How does a helical binder grip a surface that mixes greasy side chains with exposed backbone? A helix spends most of its own backbone hydrogen bonds on itself, so its side chains must both cover the nonpolar patches and partner the polar groups. That is the problem posed by this site on an antibiotic biosynthesis monooxygenase from a Deltaproteobacteria bacterium.

The target sequence: MALTKIIIERKIKPGMENEFKRLMQEVLSRAVHSDGFISGETLQSVDDPTLYVTISQWKDISFWNDWVNSTERKKRQEEYERILSEPTRILALRYE

The starting binder, 85 residues long: QSADRQWRYLAQILFQFARNLRQMLRNSASDAYRSEVDRLRAEVESILSDPSLSPEEKMEKLFDVHDKFRELYRRILEEEDERAD

The binder's first helix lies against the target's strands and chain ends, while its third reaches across to a target helix and the loop after it. All structures and binding outcomes here are computed, not measured. Each design is made from the current lead and compared with it.

Taken alone, the Asn20Gln variant may well bind far more tightly than the starting binder, by prediction. In the first helix, Asn20 hydrogen-bonds to the target's Glu41, whereas glutamine bonds to the backbone of Gly40. One extra methylene probably lets the amide reach this strand more comfortably. The design becomes the current lead.

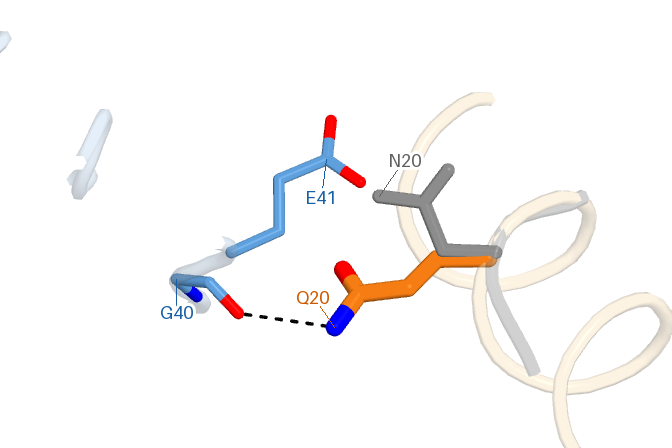
Asn20Gln beside target Gly40 and Glu41, with the old side chain gray, the new one orange and target residues blue. Each close-up shows one of several predicted models, with close polar atoms joined by dashes; the text goes by what most predictions agree on, which may be fewer bonds.

Carrying Tyr9Ala, the binder is predicted to bind worse than the current lead. Tyr9, also in the first helix, rests against the target's terminal Tyr95 and Glu96 and hydrogen-bonds to the latter's backbone. Alanine keeps only the Tyr95 contact, apparently too short to hold the chain end.

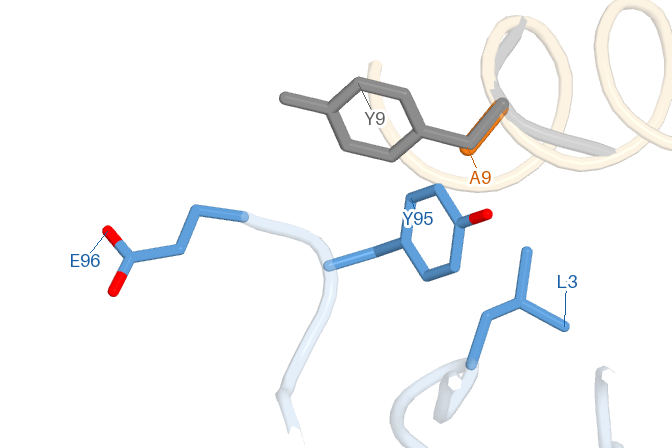
Tyr9Ala with target Leu3, Tyr95 and Glu96.

As long as Tyr9Phe/Leu14Phe is included, the binder is expected to underperform the current lead. Phe9 still meets target Tyr95 and Glu96 but lacks the hydroxyl for the backbone bond. Position 14 also loses its faint contact with target Ile38, so either swap could be responsible.

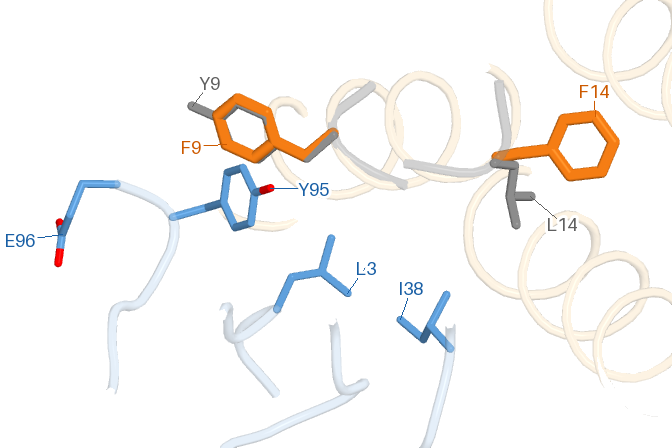
Tyr9Phe/Leu14Phe with target Leu3, Ile38, Tyr95 and Glu96.

For predicted binding, Arg70Lys puts the binder on par with the current lead. From the third helix, Arg70 hydrogen-bonds to the backbone of target Val32, Ser34 and Phe37. Lysine gives up the Phe37 bond but avoids arginine's close approach to the like-charged target Lys59, perhaps an even trade. Arginine stays.

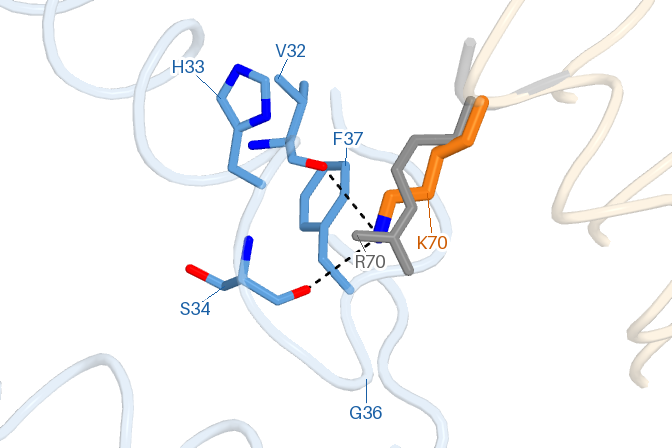
Arg70Lys with target Val32, Ser34 and Phe37.

The Arg70Gly/Tyr73Pro variant may well bind far less tightly than the current lead, the prediction suggests. Arg70's backbone bonds disappear, as do Tyr73's contacts with target Leu28 and Val32 and its bond to the Gly40 backbone. Glycine and proline also tend to destabilize helices, which may compound the damage.

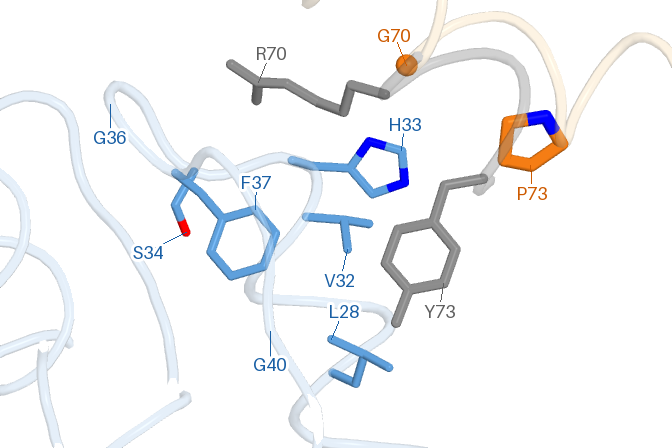
Arg70Gly/Tyr73Pro with target Leu28, Val32, Ser34, Phe37 and Gly40.

With Met59Ser, the binder is modelled as binding worse. Both side chains only graze the target's Met1, so direct contact explains little. The binder's Gln6 loses its bond to the target's Tyr95 backbone, hinting that this third-helix swap shifts how the binder sits.

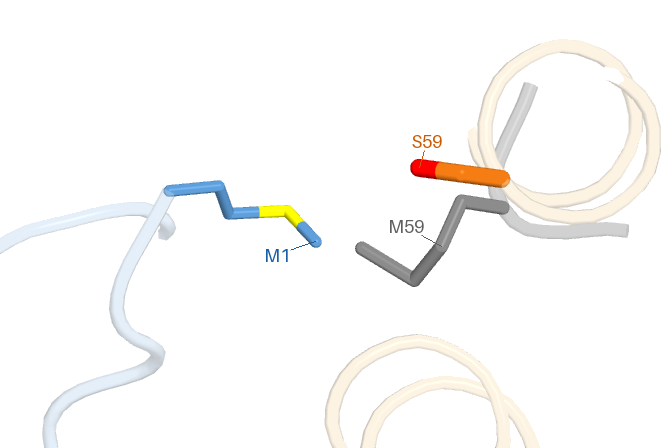
Met59Ser with target Met1.

Once Gln20Asp is included, the binder is expected to fall far behind the current lead. The bond to target Gly40 goes, and the binder's Phe17 leaves target Ser39. Aspartate is shorter, cannot donate a hydrogen bond and brings negative charge near target Glu41, all plausible liabilities.

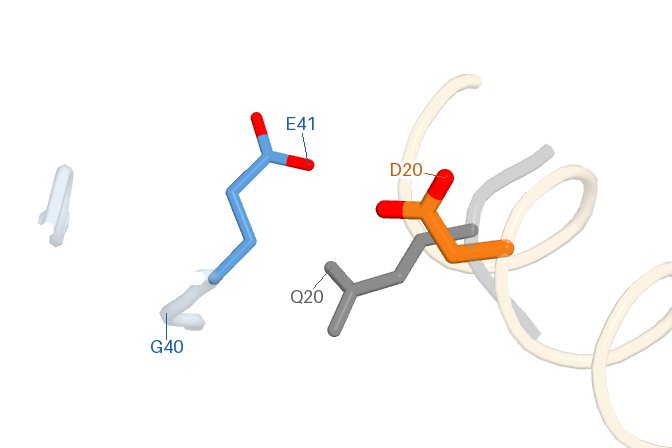
Gln20Asp with target Gly40 and Glu41.

In terms of predicted binding, Ile13Gln makes the binder far inferior. Ile13, in the first helix, nestles against target Gln57 and Tyr95. With glutamine, no reliable bound arrangement emerges, so the new contacts are unknown. A polar amide probably suits this spot poorly.

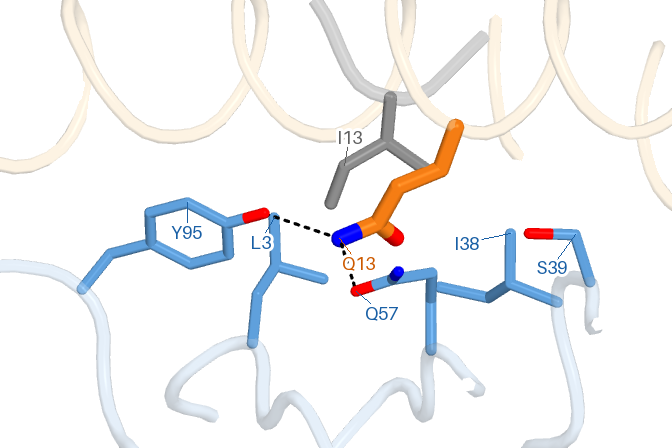
Ile13Gln with target Ile38, Gln57 and Tyr95.

On its own, Leu14Gln may well loosen predicted binding. Leucine only brushes target Ile38, and glutamine makes no lasting contact. So small a loss hardly explains the result, though leucine may help support the binder's own helices.

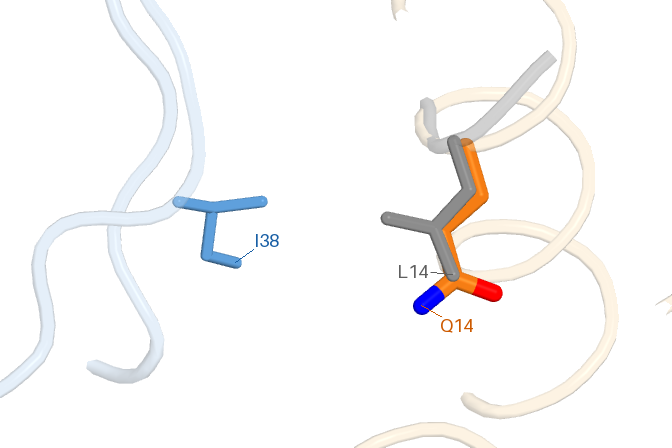
Leu14Gln with target Ile38.

Carrying Gln20Gly, the binder is computed to bind far worse. The bond to target Gly40 vanishes with the side chain, and the binder's Arg70 loses its nonpolar contact with target Val32. Glycine is uncharged, so repulsion cannot be the whole story at position 20; reach seems to matter too.

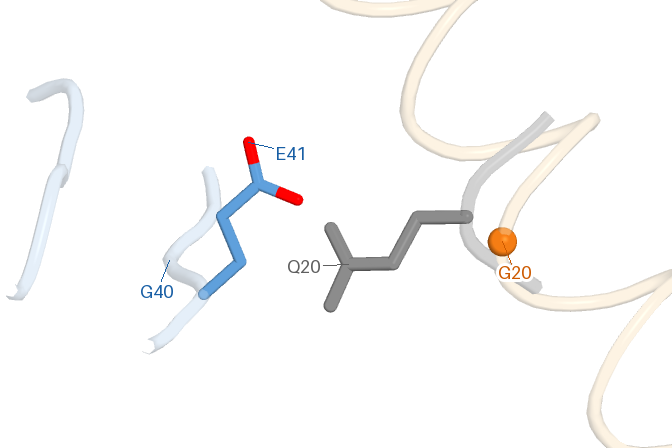
Gln20Gly with target Gly40 and Glu41.

With Tyr9Val/Arg70His included, the binder is expected to trail the current lead by a wide margin. Val9 touches target Leu3 and Tyr95 but abandons Glu96. His70 holds onto target Val32 but drops the bonds to Ser34 and Phe37. Both replacements are shorter, and their effects cannot be separated.

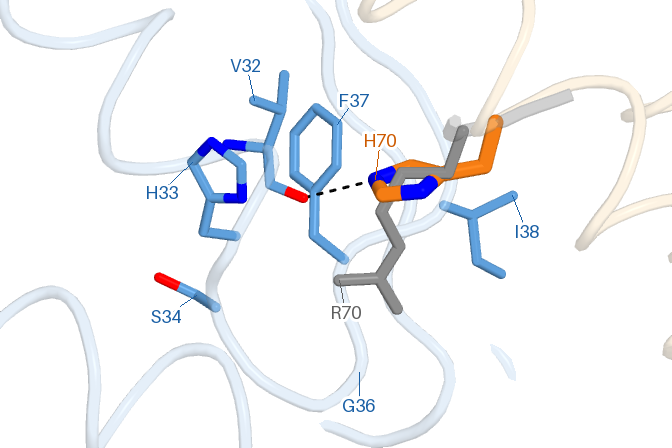
Arg70His with target Val32, Ser34 and Phe37.

As for binding the target, Met24Arg/Arg74Lys is predicted to make the binder superior. In the first helix, Met24 has no stable contact, while Arg24 hydrogen-bonds to target Gln25. In the third, Lys74 adds target Val32 to arginine's contact with His33. The binder's Glu80 also bonds to Gln25, Leu77 meets Val32, and Gln20 trades target Gly40 for Glu41. Broader contact with the target helix may explain the gain, though neither swap can be credited alone. Both enter the current lead.

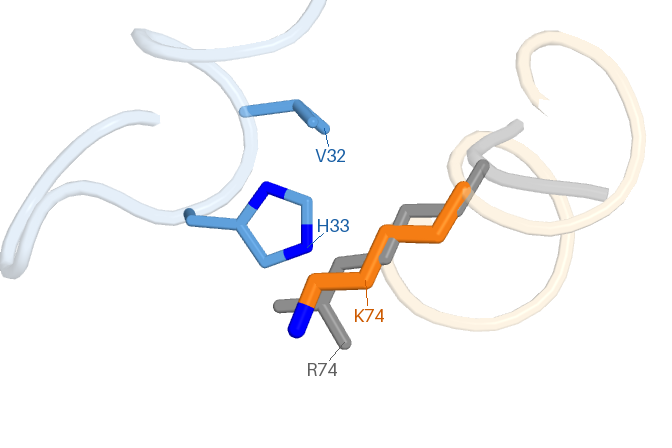
Arg74Lys with target Val32 and His33.

Taken alone, the Glu57Gln variant may well match the current lead in predicted binding. Neither residue at this third-helix position engages the target, so removing the charge seems immaterial. Glutamate stays.

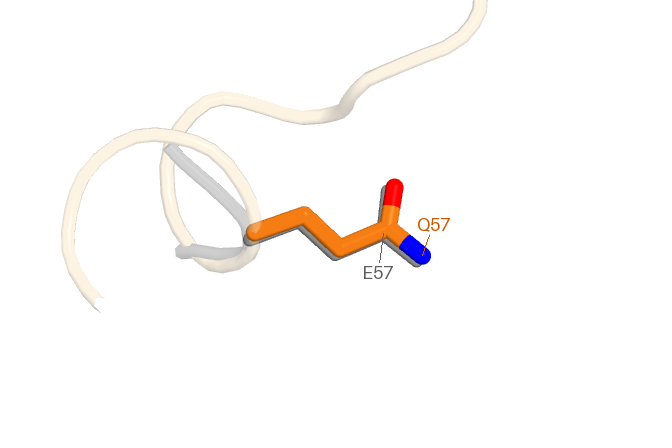
Glu57Gln, with no target residue close enough to draw.

Carrying Gln6His, the binder is predicted to bind worse. Near the start of the first helix, Gln6 bridges the target's chain ends through the backbones of Leu3 and Tyr95. Histidine merely skims them, its rigid ring presumably unable to copy the flexible amide's geometry.

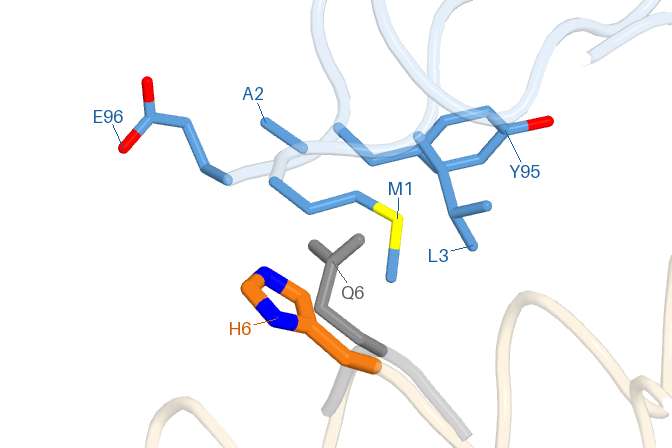
Gln6His with target Leu3, Tyr95 and Glu96.

As long as His66Asn is included, the binder is expected to outbind the current lead. His66, in the third helix, bonds to the backbone of target Phe37 and Ile38. Asparagine keeps its bond and contact with Ile38, and the binder's Arg70 picks up Phe37. Binder Leu10 and Phe63 gain contacts with target Ile38 and Leu3, respectively, although Leu77 leaves Val32. The smaller polar residue may let the surfaces settle together, and it is carried forward.

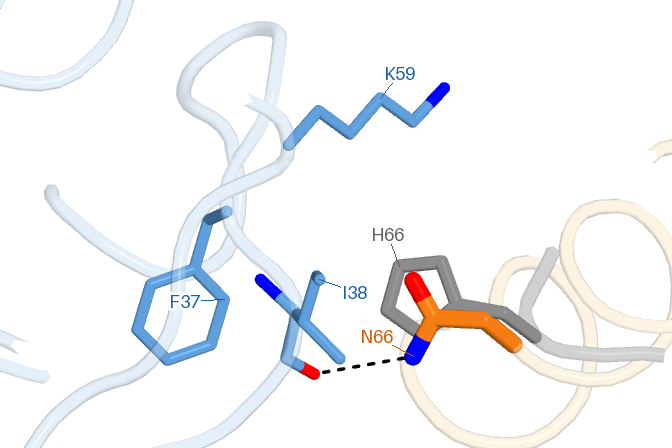
His66Asn with target Phe37 and Ile38.

In modelled binding, Asn66Leu/Asp81Asn leaves the binder far inferior. Leu66 touches target Ile38 but cannot bond to its backbone, and the contacts just gained by binder Leu10 and Phe63 vanish. Near the binder's end, position 81 switches its hydrogen bond from target Gln25 to Ser29. An unpartnered backbone group at Ile38 is a plausible cost, but the second swap may contribute.

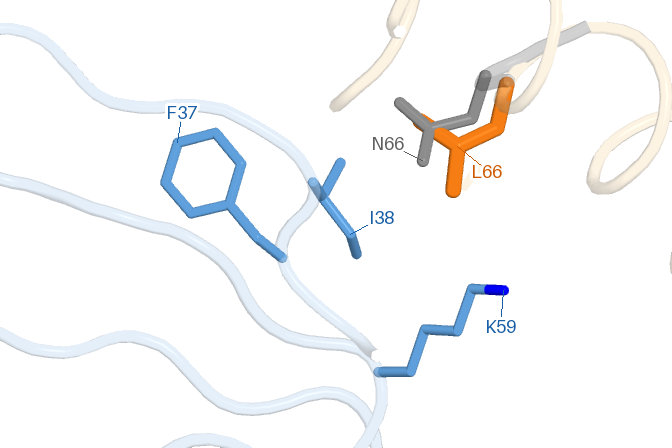
Asn66Leu with target Phe37 and Ile38.

By itself, Ser2Phe may well leave predicted binding about where it is. Serine in the binder's opening loop has no lasting contact, while phenylalanine touches target Ala2. A small contact between mobile chain ends probably buys little, and serine stays.

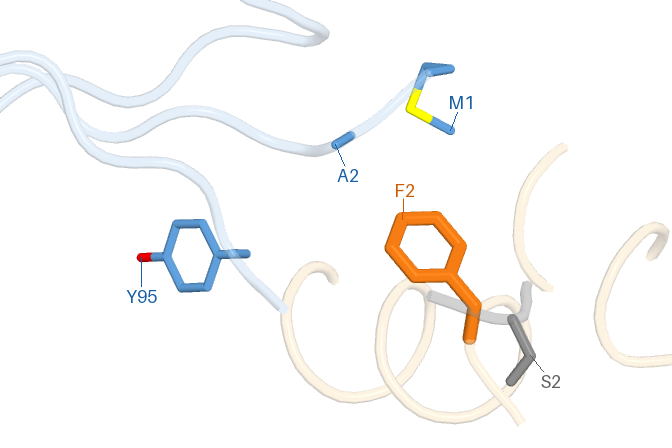
Ser2Phe with target Met1 and Ala2.

Carrying Arg24Ile, the binder is computed to bind like the current lead. Isoleucine loses the bond to target Gln25 and adds nothing, suggesting that this bond is dispensable and may not explain the earlier paired gain. Arginine stays.

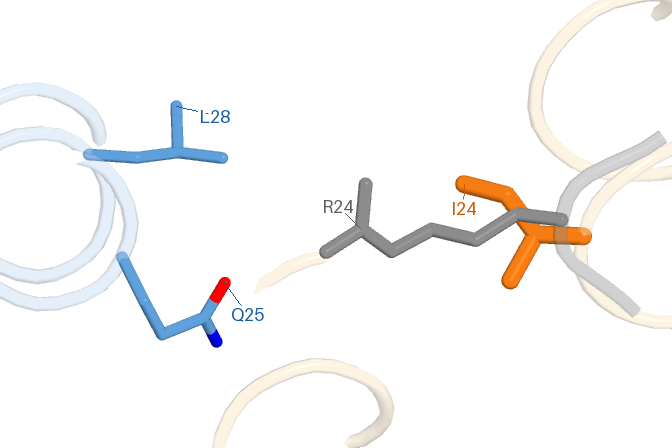
Arg24Ile with target Gln25 and Leu28.

With Ile13Leu/Glu80Ile included, the binder is expected to underperform. Leu13 keeps target Gln57 but loses Tyr95, perhaps because it branches differently. Ile80 forfeits the bond to target Gln25, and binder Phe63 leaves target Met1. Either swap could account for the decline.

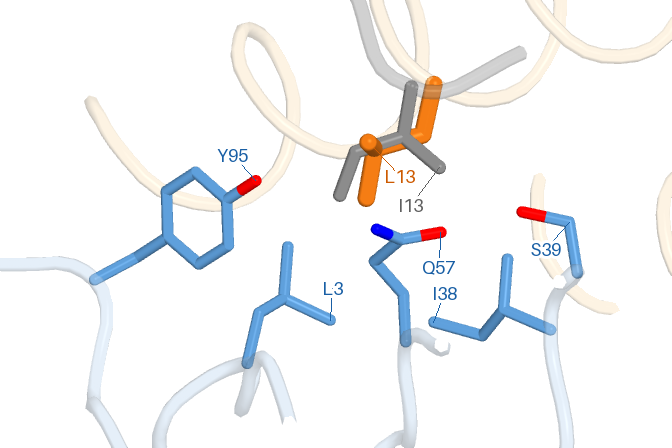
Ile13Leu with target Gln57 and Tyr95.

The best design overall carries Asn20Gln/Met24Arg/His66Asn/Arg74Lys. It is predicted to bind far better than the start, with a confidently modelled interface.

Its sequence: QSADRQWRYLAQILFQFARQLRQRLRNSASDAYRSEVDRLRAEVESILSDPSLSPEEKMEKLFDVNDKFRELYKRILEEEDERAD

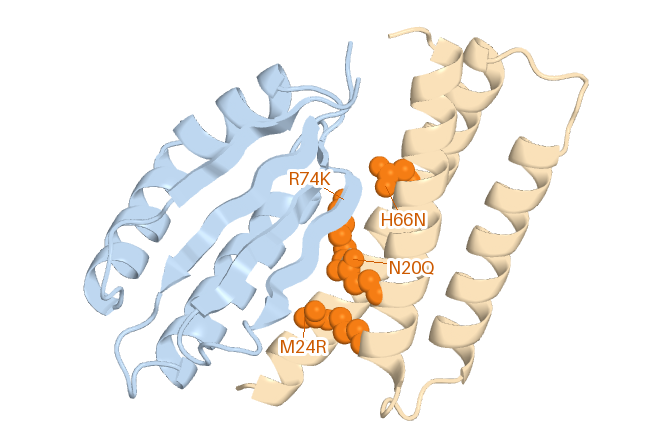
The final complex, with the target pale blue, the binder pale orange and side chains that differ from the start as orange spheres.

Against this target, the predictions favor polar side chains that reach exposed backbone. On the binder, that means glutamine at 6 for the target's chain ends, tyrosine at 9 for its Glu96, compact asparagine at 66 for its Ile38, and arginine or lysine at 70 for the stretch around its Val32 and Ser34. Position 20 does best with a long, neutral amide beside target Gly40 and Glu41.

Around these, the favored design keeps isoleucine at 13 against target Gln57 and Tyr95, with Tyr73 and Lys74 covering the target helix. Binder Leu14 and Met59 seem worth keeping despite their sparse contacts, while positions 2, 24 and 57 tolerate the swaps tried. The predictions argue against aspartate or glycine at 20, a polar residue at 13 and a short one at 9. Less certainly, since these come from paired swaps, they discourage a purely greasy residue at 66 and helix breakers at 70 and 73.